The target is an RNA-binding S4 domain-containing protein from Clostridium.

Target sequence: MNKNEFLNSIFSEDKLTLSNIFDKINLAIKIRKTVYTNEFYTPDICNGLCRLANSLGIQIMQYGIFENSERNMLAFSEQEVDYFPVGLIKIENKSKFNNLTHRDYLGAIMSIGINRNKFGDLIVVDNSCFVAVSKDILSYIIDNLSSIGKCSCNIYELEPVSYNIPKIKFEEFTIIVSSLRLDCLVSSICNISRSKAVELISRGNIFLNYTLEKEKDYDVAFGTTITIRGYGKYKLIGDIGVTAKNRIKVLIKKFV

Starting minibinder sequence: NELRRLKFKFEFYKYQLKDAFEDILIVLLKLADKLDDEEEKEEYEKRIERLYEEFDEFMERAEKEFEEHEKEYEEEDEEEE

A model of the two together, with the target as the first chain:
Amino acid sequence: MNKNEFLNSIFSEDKLTLSNIFDKINLAIKIRKTVYTNEFYTPDICNGLCRLANSLGIQIMQYGIFENSERNMLAFSEQEVDYFPVGLIKIENKSKFNNLTHRDYLGAIMSIGINRNKFGDLIVVDNSCFVAVSKDILSYIIDNLSSIGKCSCNIYELEPVSYNIPKIKFEEFTIIVSSLRLDCLVSSICNISRSKAVELISRGNIFLNYTLEKEKDYDVAFGTTITIRGYGKYKLIGDIGVTAKNRIKVLIKKFV
Amino acid sequence: NELRRLKFKFEFYKYQLKDAFEDILIVLLKLADKLDDEEEKEEYEKRIERLYEEFDEFMERAEKEFEEHEKEYEEEDEEEE
Repeated sequence: MNKNEFLNSIFSEDKLTLSNIFDKINLAIKIRKTVYTNEFYTPDICNGLCRLANSLGIQIMQYGIFENSERNMLAFSEQEVDYFPVGLIKIENKSKFNNLTHRDYLGAIMSIGINRNKFGDLIVVDNSCFVAVSKDILSYIIDNLSSIGKCSCNIYELEPVSYNIPKIKFEEFTIIVSSLRLDCLVSSICNISRSKAVELISRGNIFLNYTLEKEKDYDVAFGTTITIRGYGKYKLIGDIGVTAKNRIKVLIKKFV
Repeated sequence: NELRRLKFKFEFYKYQLKDAFEDILIVLLKLADKLDDEEEKEEYEKRIERLYEEFDEFMERAEKEFEEHEKEYEEEDEEEE
């Protein structure tokens, strides 16, 4: 498979990232050794690559520490690997008066100059955030992050122990819609007007199963993951009934 | 703890050096792709593979040197009790 065929086989707008990934795959093939990306990618890239593994003639593995992790590092190898250069850190908020959100932890890591692709998922539990990071930036985070806003923080490297590792969490809620059209769903999920939802869709803010969707009248299937920039990530679970006015009650899981 | 900070620094540079070396090999592979002669291209690619093996051996030696020094540091701490 040549580079152009590769770039056209994965649905992602980030062609530079895909090109760099192809170079690393070719390296792994030519030196016949394991090559790691040392970066984390979203499921559209990771799953797309795994579908191509046989065509590329190499094994492709992914790992992100957390069970059902969304953002994973890739390994390209002739053989299965049992090691990834991924570390787990815990950022402990020492403040008794101020809570920190997922957005606060994400912003703090970014503010010390670390690219989003150098760390994976963040899970906030109580006064702490657990983060998967590439080993190459682990010491930099520990040395350069001591507070977030007004909150003093302790930062620890942890050994990945699945028993003690928090799981990705969801908040469940119900919406009521007249149909499963994308504009109806966005309007109800975000609690905004139908016209505002159409605007969000047309401006490229909505992703279905990690692929951009701009058609307002697209019929969304159950099981679809909907990403709405500025609002969050949601999974369309199922139809749980109808109202007296024959509108559909839909169960939603929000990624938290 | 000074030993922990030295270990962090060693690990940081280890990963940085490996990443940079892989980028060098990628450049060399792109140069090999410009060769018209398939036999010459295969010979160049084999030399690139050998360069990686030599680098891997170098890194293993450096890791062993760090581990030996780390153990000596820990033994000195125990004796000072």

All structures here, and all judgments of whether a mutation helps or harms binding, are computed rather than measured.

The first variant, L25H, replaces a leucine in the binder's first helix that rests against the target's Leu27. Think of it as a large downgrade to predicted binding, and it is discarded. Histidine only grazes Leu27, probably because a polar ring is a poor partner for an aliphatic side chain.

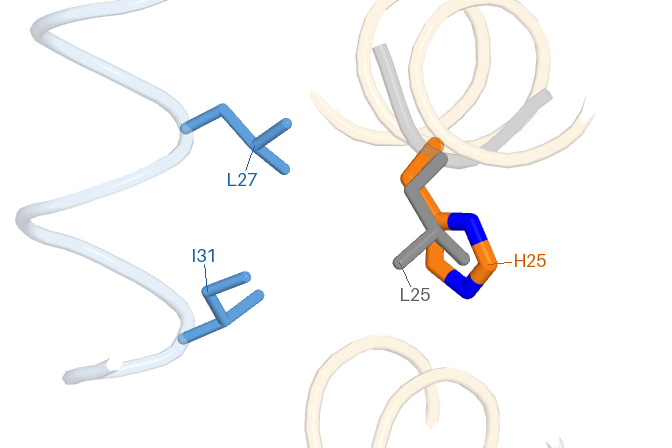
L25H near target Leu27 and Ile31, with the old side chain gray, the new one orange and target residues blue. These views use one predicted model apiece and draw its polar contacts as dashes; the text goes by what most predictions agree on, which may be fewer bonds.

Y52L alters a tyrosine in the second helix that lies against target Ile31 and Lys33. In terms of predicted binding, it is a step backward from the working design and is dropped. Leucine keeps both partners. Binder Leu29 and Glu49 lose touch with target Leu27 and Ile31, respectively, but the contacts give no clear cause.

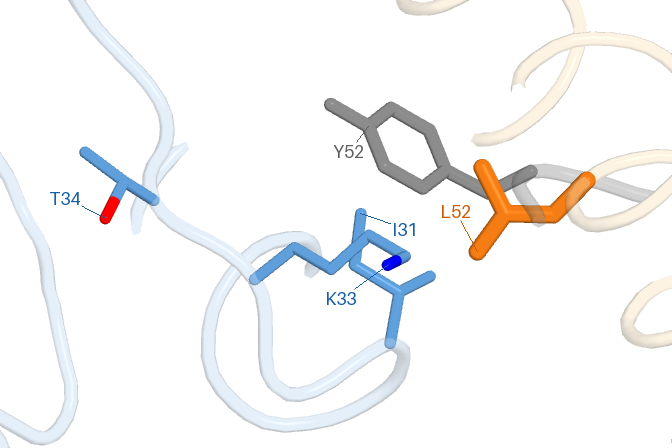
Y52L beside target Ile31, Lys33 and Thr34.

I26P/E49Q changes binder Ile26, which meets target Asp23 and Leu27, and Glu49, which touches target Ile31 and forms a salt bridge with Arg32. The model says the pair greatly weakens the interface, and it is rejected. No reliable bound arrangement emerges. Proline may disrupt the first helix, and glutamine gives up a charge, but their effects cannot be separated.

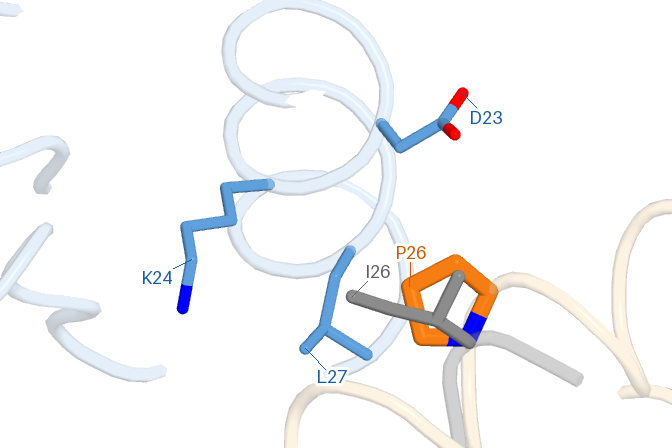
I26P with target Asp23, Lys24 and Leu27.

Y15W replaces a tyrosine that hydrogen-bonds to target Tyr83 and contacts Pro85, Lys135 and Asp136. Think of it as neutral for predicted binding, so the tyrosine stays. Tryptophan lies against all four residues, and its broader ring may compensate for the lost hydrogen bond.

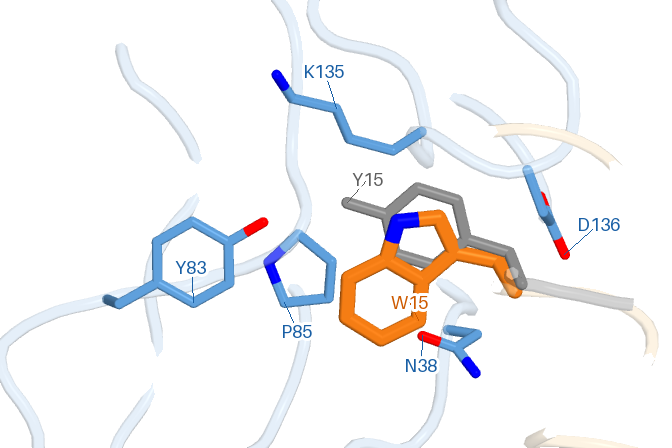
Y15W among target Asn38, Tyr83, Pro85, Lys135 and Asp136.

F12T changes a phenylalanine that only brushes target Asp136 and Ser139. In terms of predicted binding, it improves on the starting sequence and becomes the working design. Threonine fits against both residues and hydrogen-bonds to the target backbone at Lys135 and Ser139, while binder Phe8 gains contact with target Leu138 and Glu157. A small hydroxyl-bearing side chain probably suits this spot because it can approach the exposed backbone and pair with it.

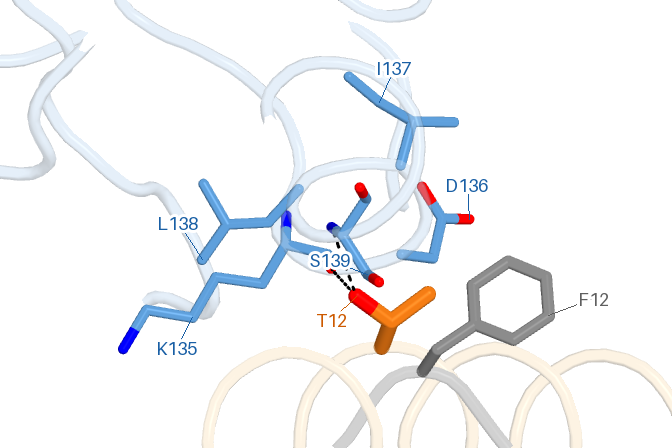
F12T beside the target stretch from Lys135 to Ser139.

K9R exchanges a lysine in marginal contact with target Ser139 and Asp143. The model says it leaves the interface about as strong, and it is not adopted. Arginine only skims Ser139, suggesting that neither basic side chain contributes much here.

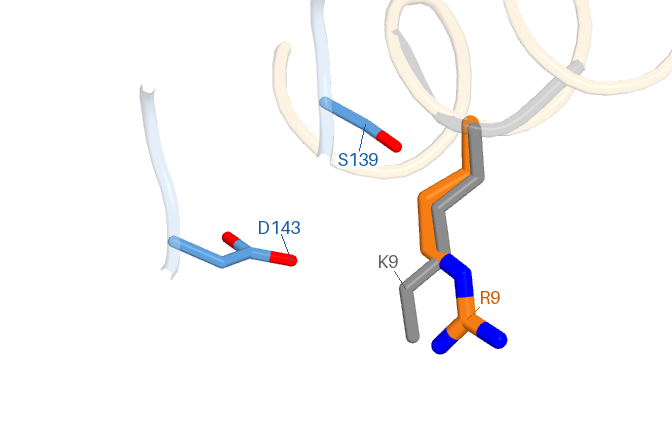
K9R near target Ser139 and Asp143.

E11L/L25P alters binder Glu11, which grazes target Lys135, and Leu25, which leans on target Leu27. Think of the pair as a downgrade to predicted binding, and it is set aside. Both new residues keep those contacts, but binder Tyr15 loses packing with target Tyr83, and Ile26 with target Lys24. Proline lacks the amide hydrogen a helix needs and may strain it, although the loss cannot be assigned to either mutation.

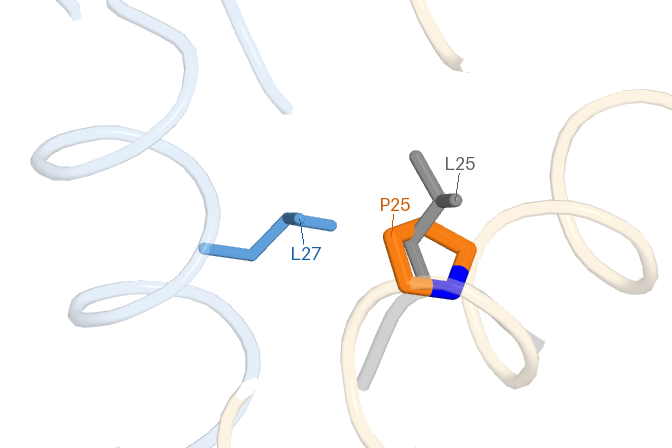
L25P next to target Leu27.

T12H/Y52W replaces binder Thr12, bonded to the target backbone at Lys135 and Ser139, and Tyr52, which covers target Ile31 and Lys33. In terms of predicted binding, the pair falls behind the working design and is not kept. Tryptophan retains both partners. Histidine trades threonine's hydrogen bonds for one to the backbone of target Asp136, and binder Gln16 loses its own bond there. The ring may be too bulky for this site, though it is not tested alone.

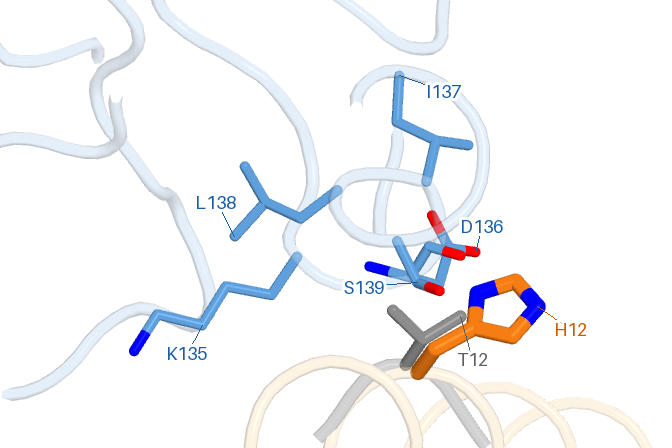
T12H alongside target residues Lys135 through Ser139.

I26F changes an isoleucine that now nestles among target Asp23, Lys24 and Leu27. The model says it sharply weakens the interface, so isoleucine remains. Phenylalanine touches only Asp23, and the salt bridge from binder Lys30 to that aspartate disappears. The rigid ring probably cannot fit where the compact aliphatic side chain sits.

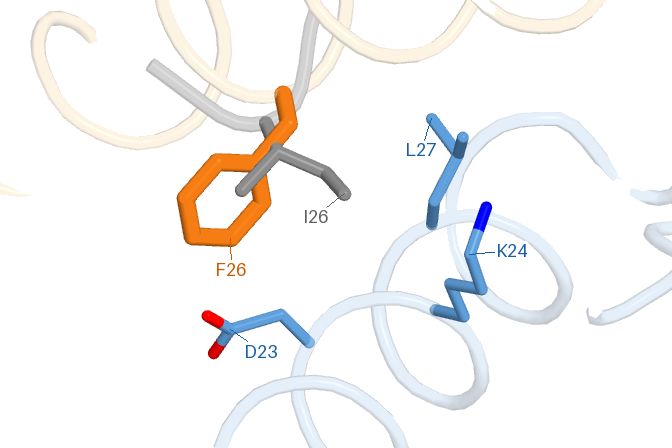
I26F against target Asp23, Lys24 and Leu27.

F8M/I26L replaces binder Phe8, which spans target Leu138, Ser139, Ile142 and Glu157, together with Ile26 and its contacts to target Asp23, Lys24 and Leu27. Think of this as a downgrade to predicted binding, and neither mutation is retained. Methionine no longer reaches Glu157, while leucine keeps all of isoleucine's partners. Either the missing aromatic face or the altered branching could be responsible.

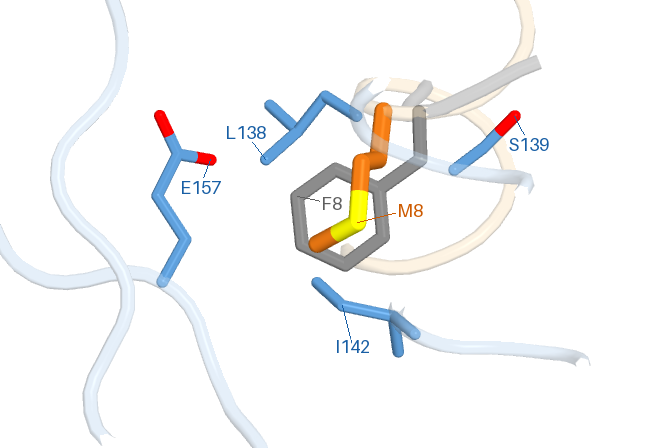
F8M near target Leu138, Ser139, Ile142 and Glu157.

T12S/Y52W revisits binder Thr12, with its backbone bonds to target Lys135 and Ser139, and Tyr52, beside target Ile31 and Lys33. In terms of predicted binding, it is neither a gain nor a loss, and the working design stands. Serine preserves both bonds despite losing packing with Ser139, and tryptophan keeps tyrosine's contacts. Since this variant and T12H/Y52W differ only at position 12, the comparison favors a small hydroxyl-bearing residue over histidine.

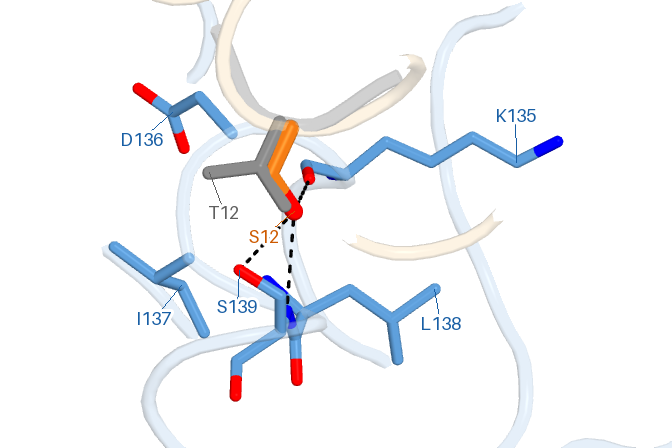
T12S with the target segment from Lys135 to Ser139.

E11H changes the glutamate that just reaches target Lys135. The model says binding is essentially preserved, and the mutation is not carried forward. Histidine makes no lasting target contact, which suggests that this position is peripheral.

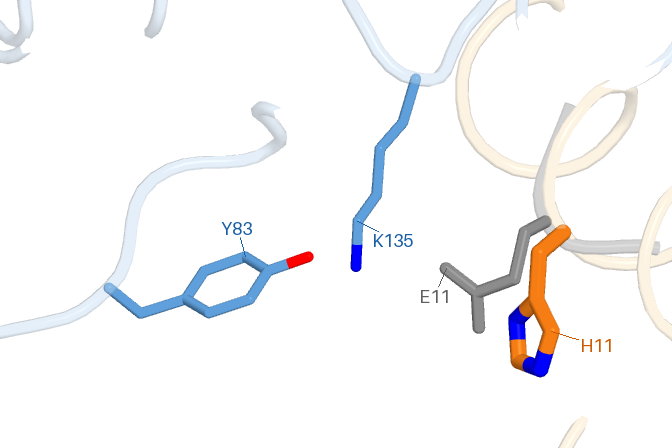
E11H near target Tyr83 and Lys135.

K9R/L25I combines mutations at binder Lys9, on the fringe of target Ser139 and Asp143, and Leu25, against target Leu27. Think of it as neutral for predicted binding, leaving the working design unchanged. Arginine again skims Ser139, and isoleucine maintains the Leu27 contact. Position 25 appears to accept another branched hydrophobic residue much more readily than histidine.

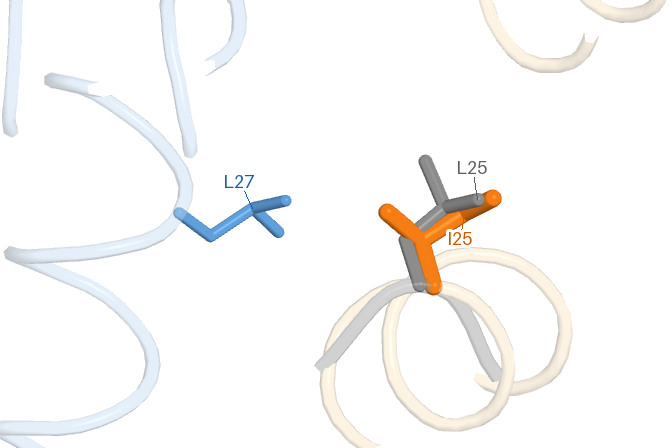
L25I beside target Leu27.

Y15W/Y52A replaces binder Tyr15, which hydrogen-bonds to target Tyr83 and contacts it along with Pro85, Lys135 and Asp136, and Tyr52, which lies on target Ile31 and Lys33. In terms of predicted binding, the pair is an improvement and becomes the working design. Tryptophan loses the hydrogen bond but extends the packing to target Tyr36. Alanine still touches both partners, and binder Glu53 and Asp56 form salt bridges with Lys33, perhaps because the smaller residue makes room. Y15W alone was neutral before Thr12 was introduced, but Y52A is not tested separately, so the gain belongs to the pair.

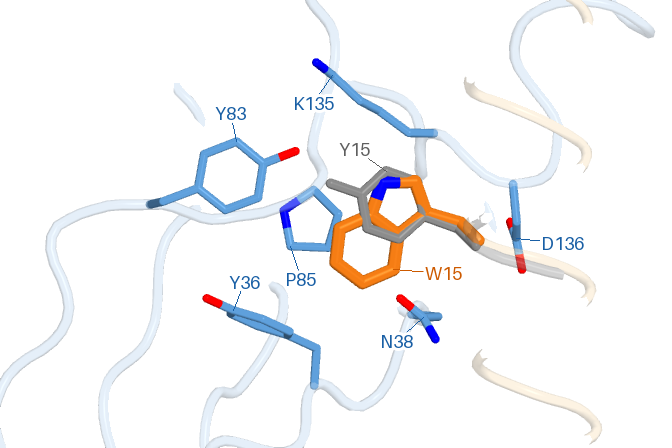
Y15W among target Tyr36, Asn38, Tyr83, Pro85, Lys135 and Asp136.

L29R changes a leucine that sits against target Leu27 and Lys30. The model says it weakens the interface, and it is discarded. Arginine keeps both contacts but brings a positive charge close to the target's Lys30, so repulsion is a likely cause. Binder Glu45 and Glu49 also lose packing with target Lys30 and Ile31, respectively.

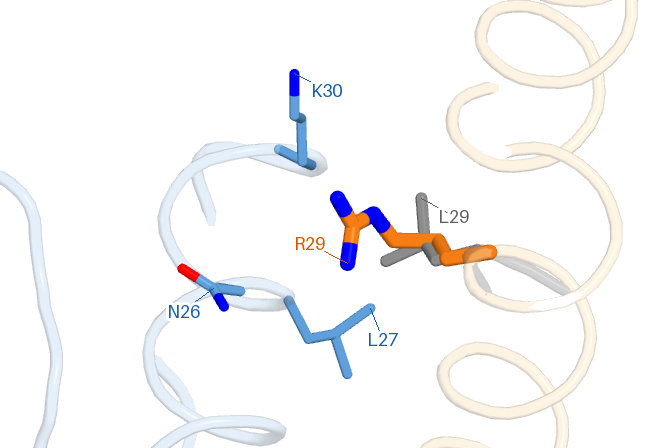
L29R near target Asn26, Leu27 and Lys30.

The best design overall carries F12T/Y15W/Y52A, with a confidently modelled interface and better predicted binding than the starting design.

Final sequence: NELRRLKFKFETYKWQLKDAFEDILIVLLKLADKLDDEEEKEEYEKRIERLAEEFDEFMERAEKEFEEHEKEYEEEDEEEE

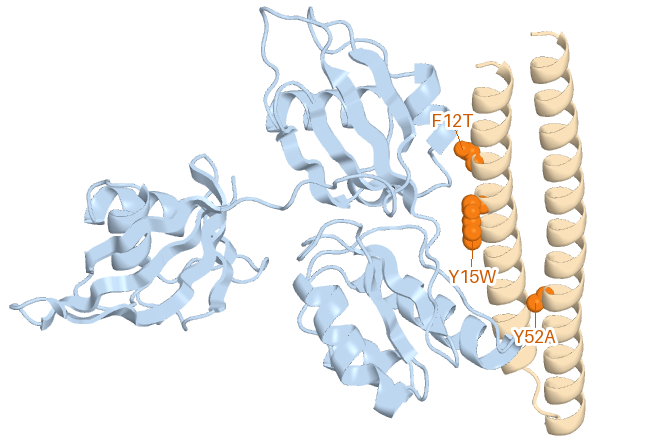
The final complex, with the target pale blue, the binder pale orange and the side chains that differ from the start as orange spheres.

The predictions favor a first helix that engages two regions of this target. In one, binder Phe8 covers target Leu138 and Ile142, position 12 offers a small hydroxyl-bearing side chain to the backbone around Lys135 and Ser139, and a large aromatic at position 15 lies against Tyr83 and Pro85. In the other, aliphatic residues at binder positions 25, 26 and 29 gather around target Leu27, with leucine or isoleucine at 25, isoleucine at 26 and leucine at 29.

On the second helix, the best-predicted arrangement has alanine at 52, with Glu53 and Asp56 pairing with target Lys33 and Glu45 with target Lys30. Binder positions 9 and 11 appear to matter little. The predictions argue against bulky rings at 12 or 26, histidine at 25, leucine at 52 and a positive charge at 29. Proline within the first helix also looks unfavorable, although it appears only alongside other mutations.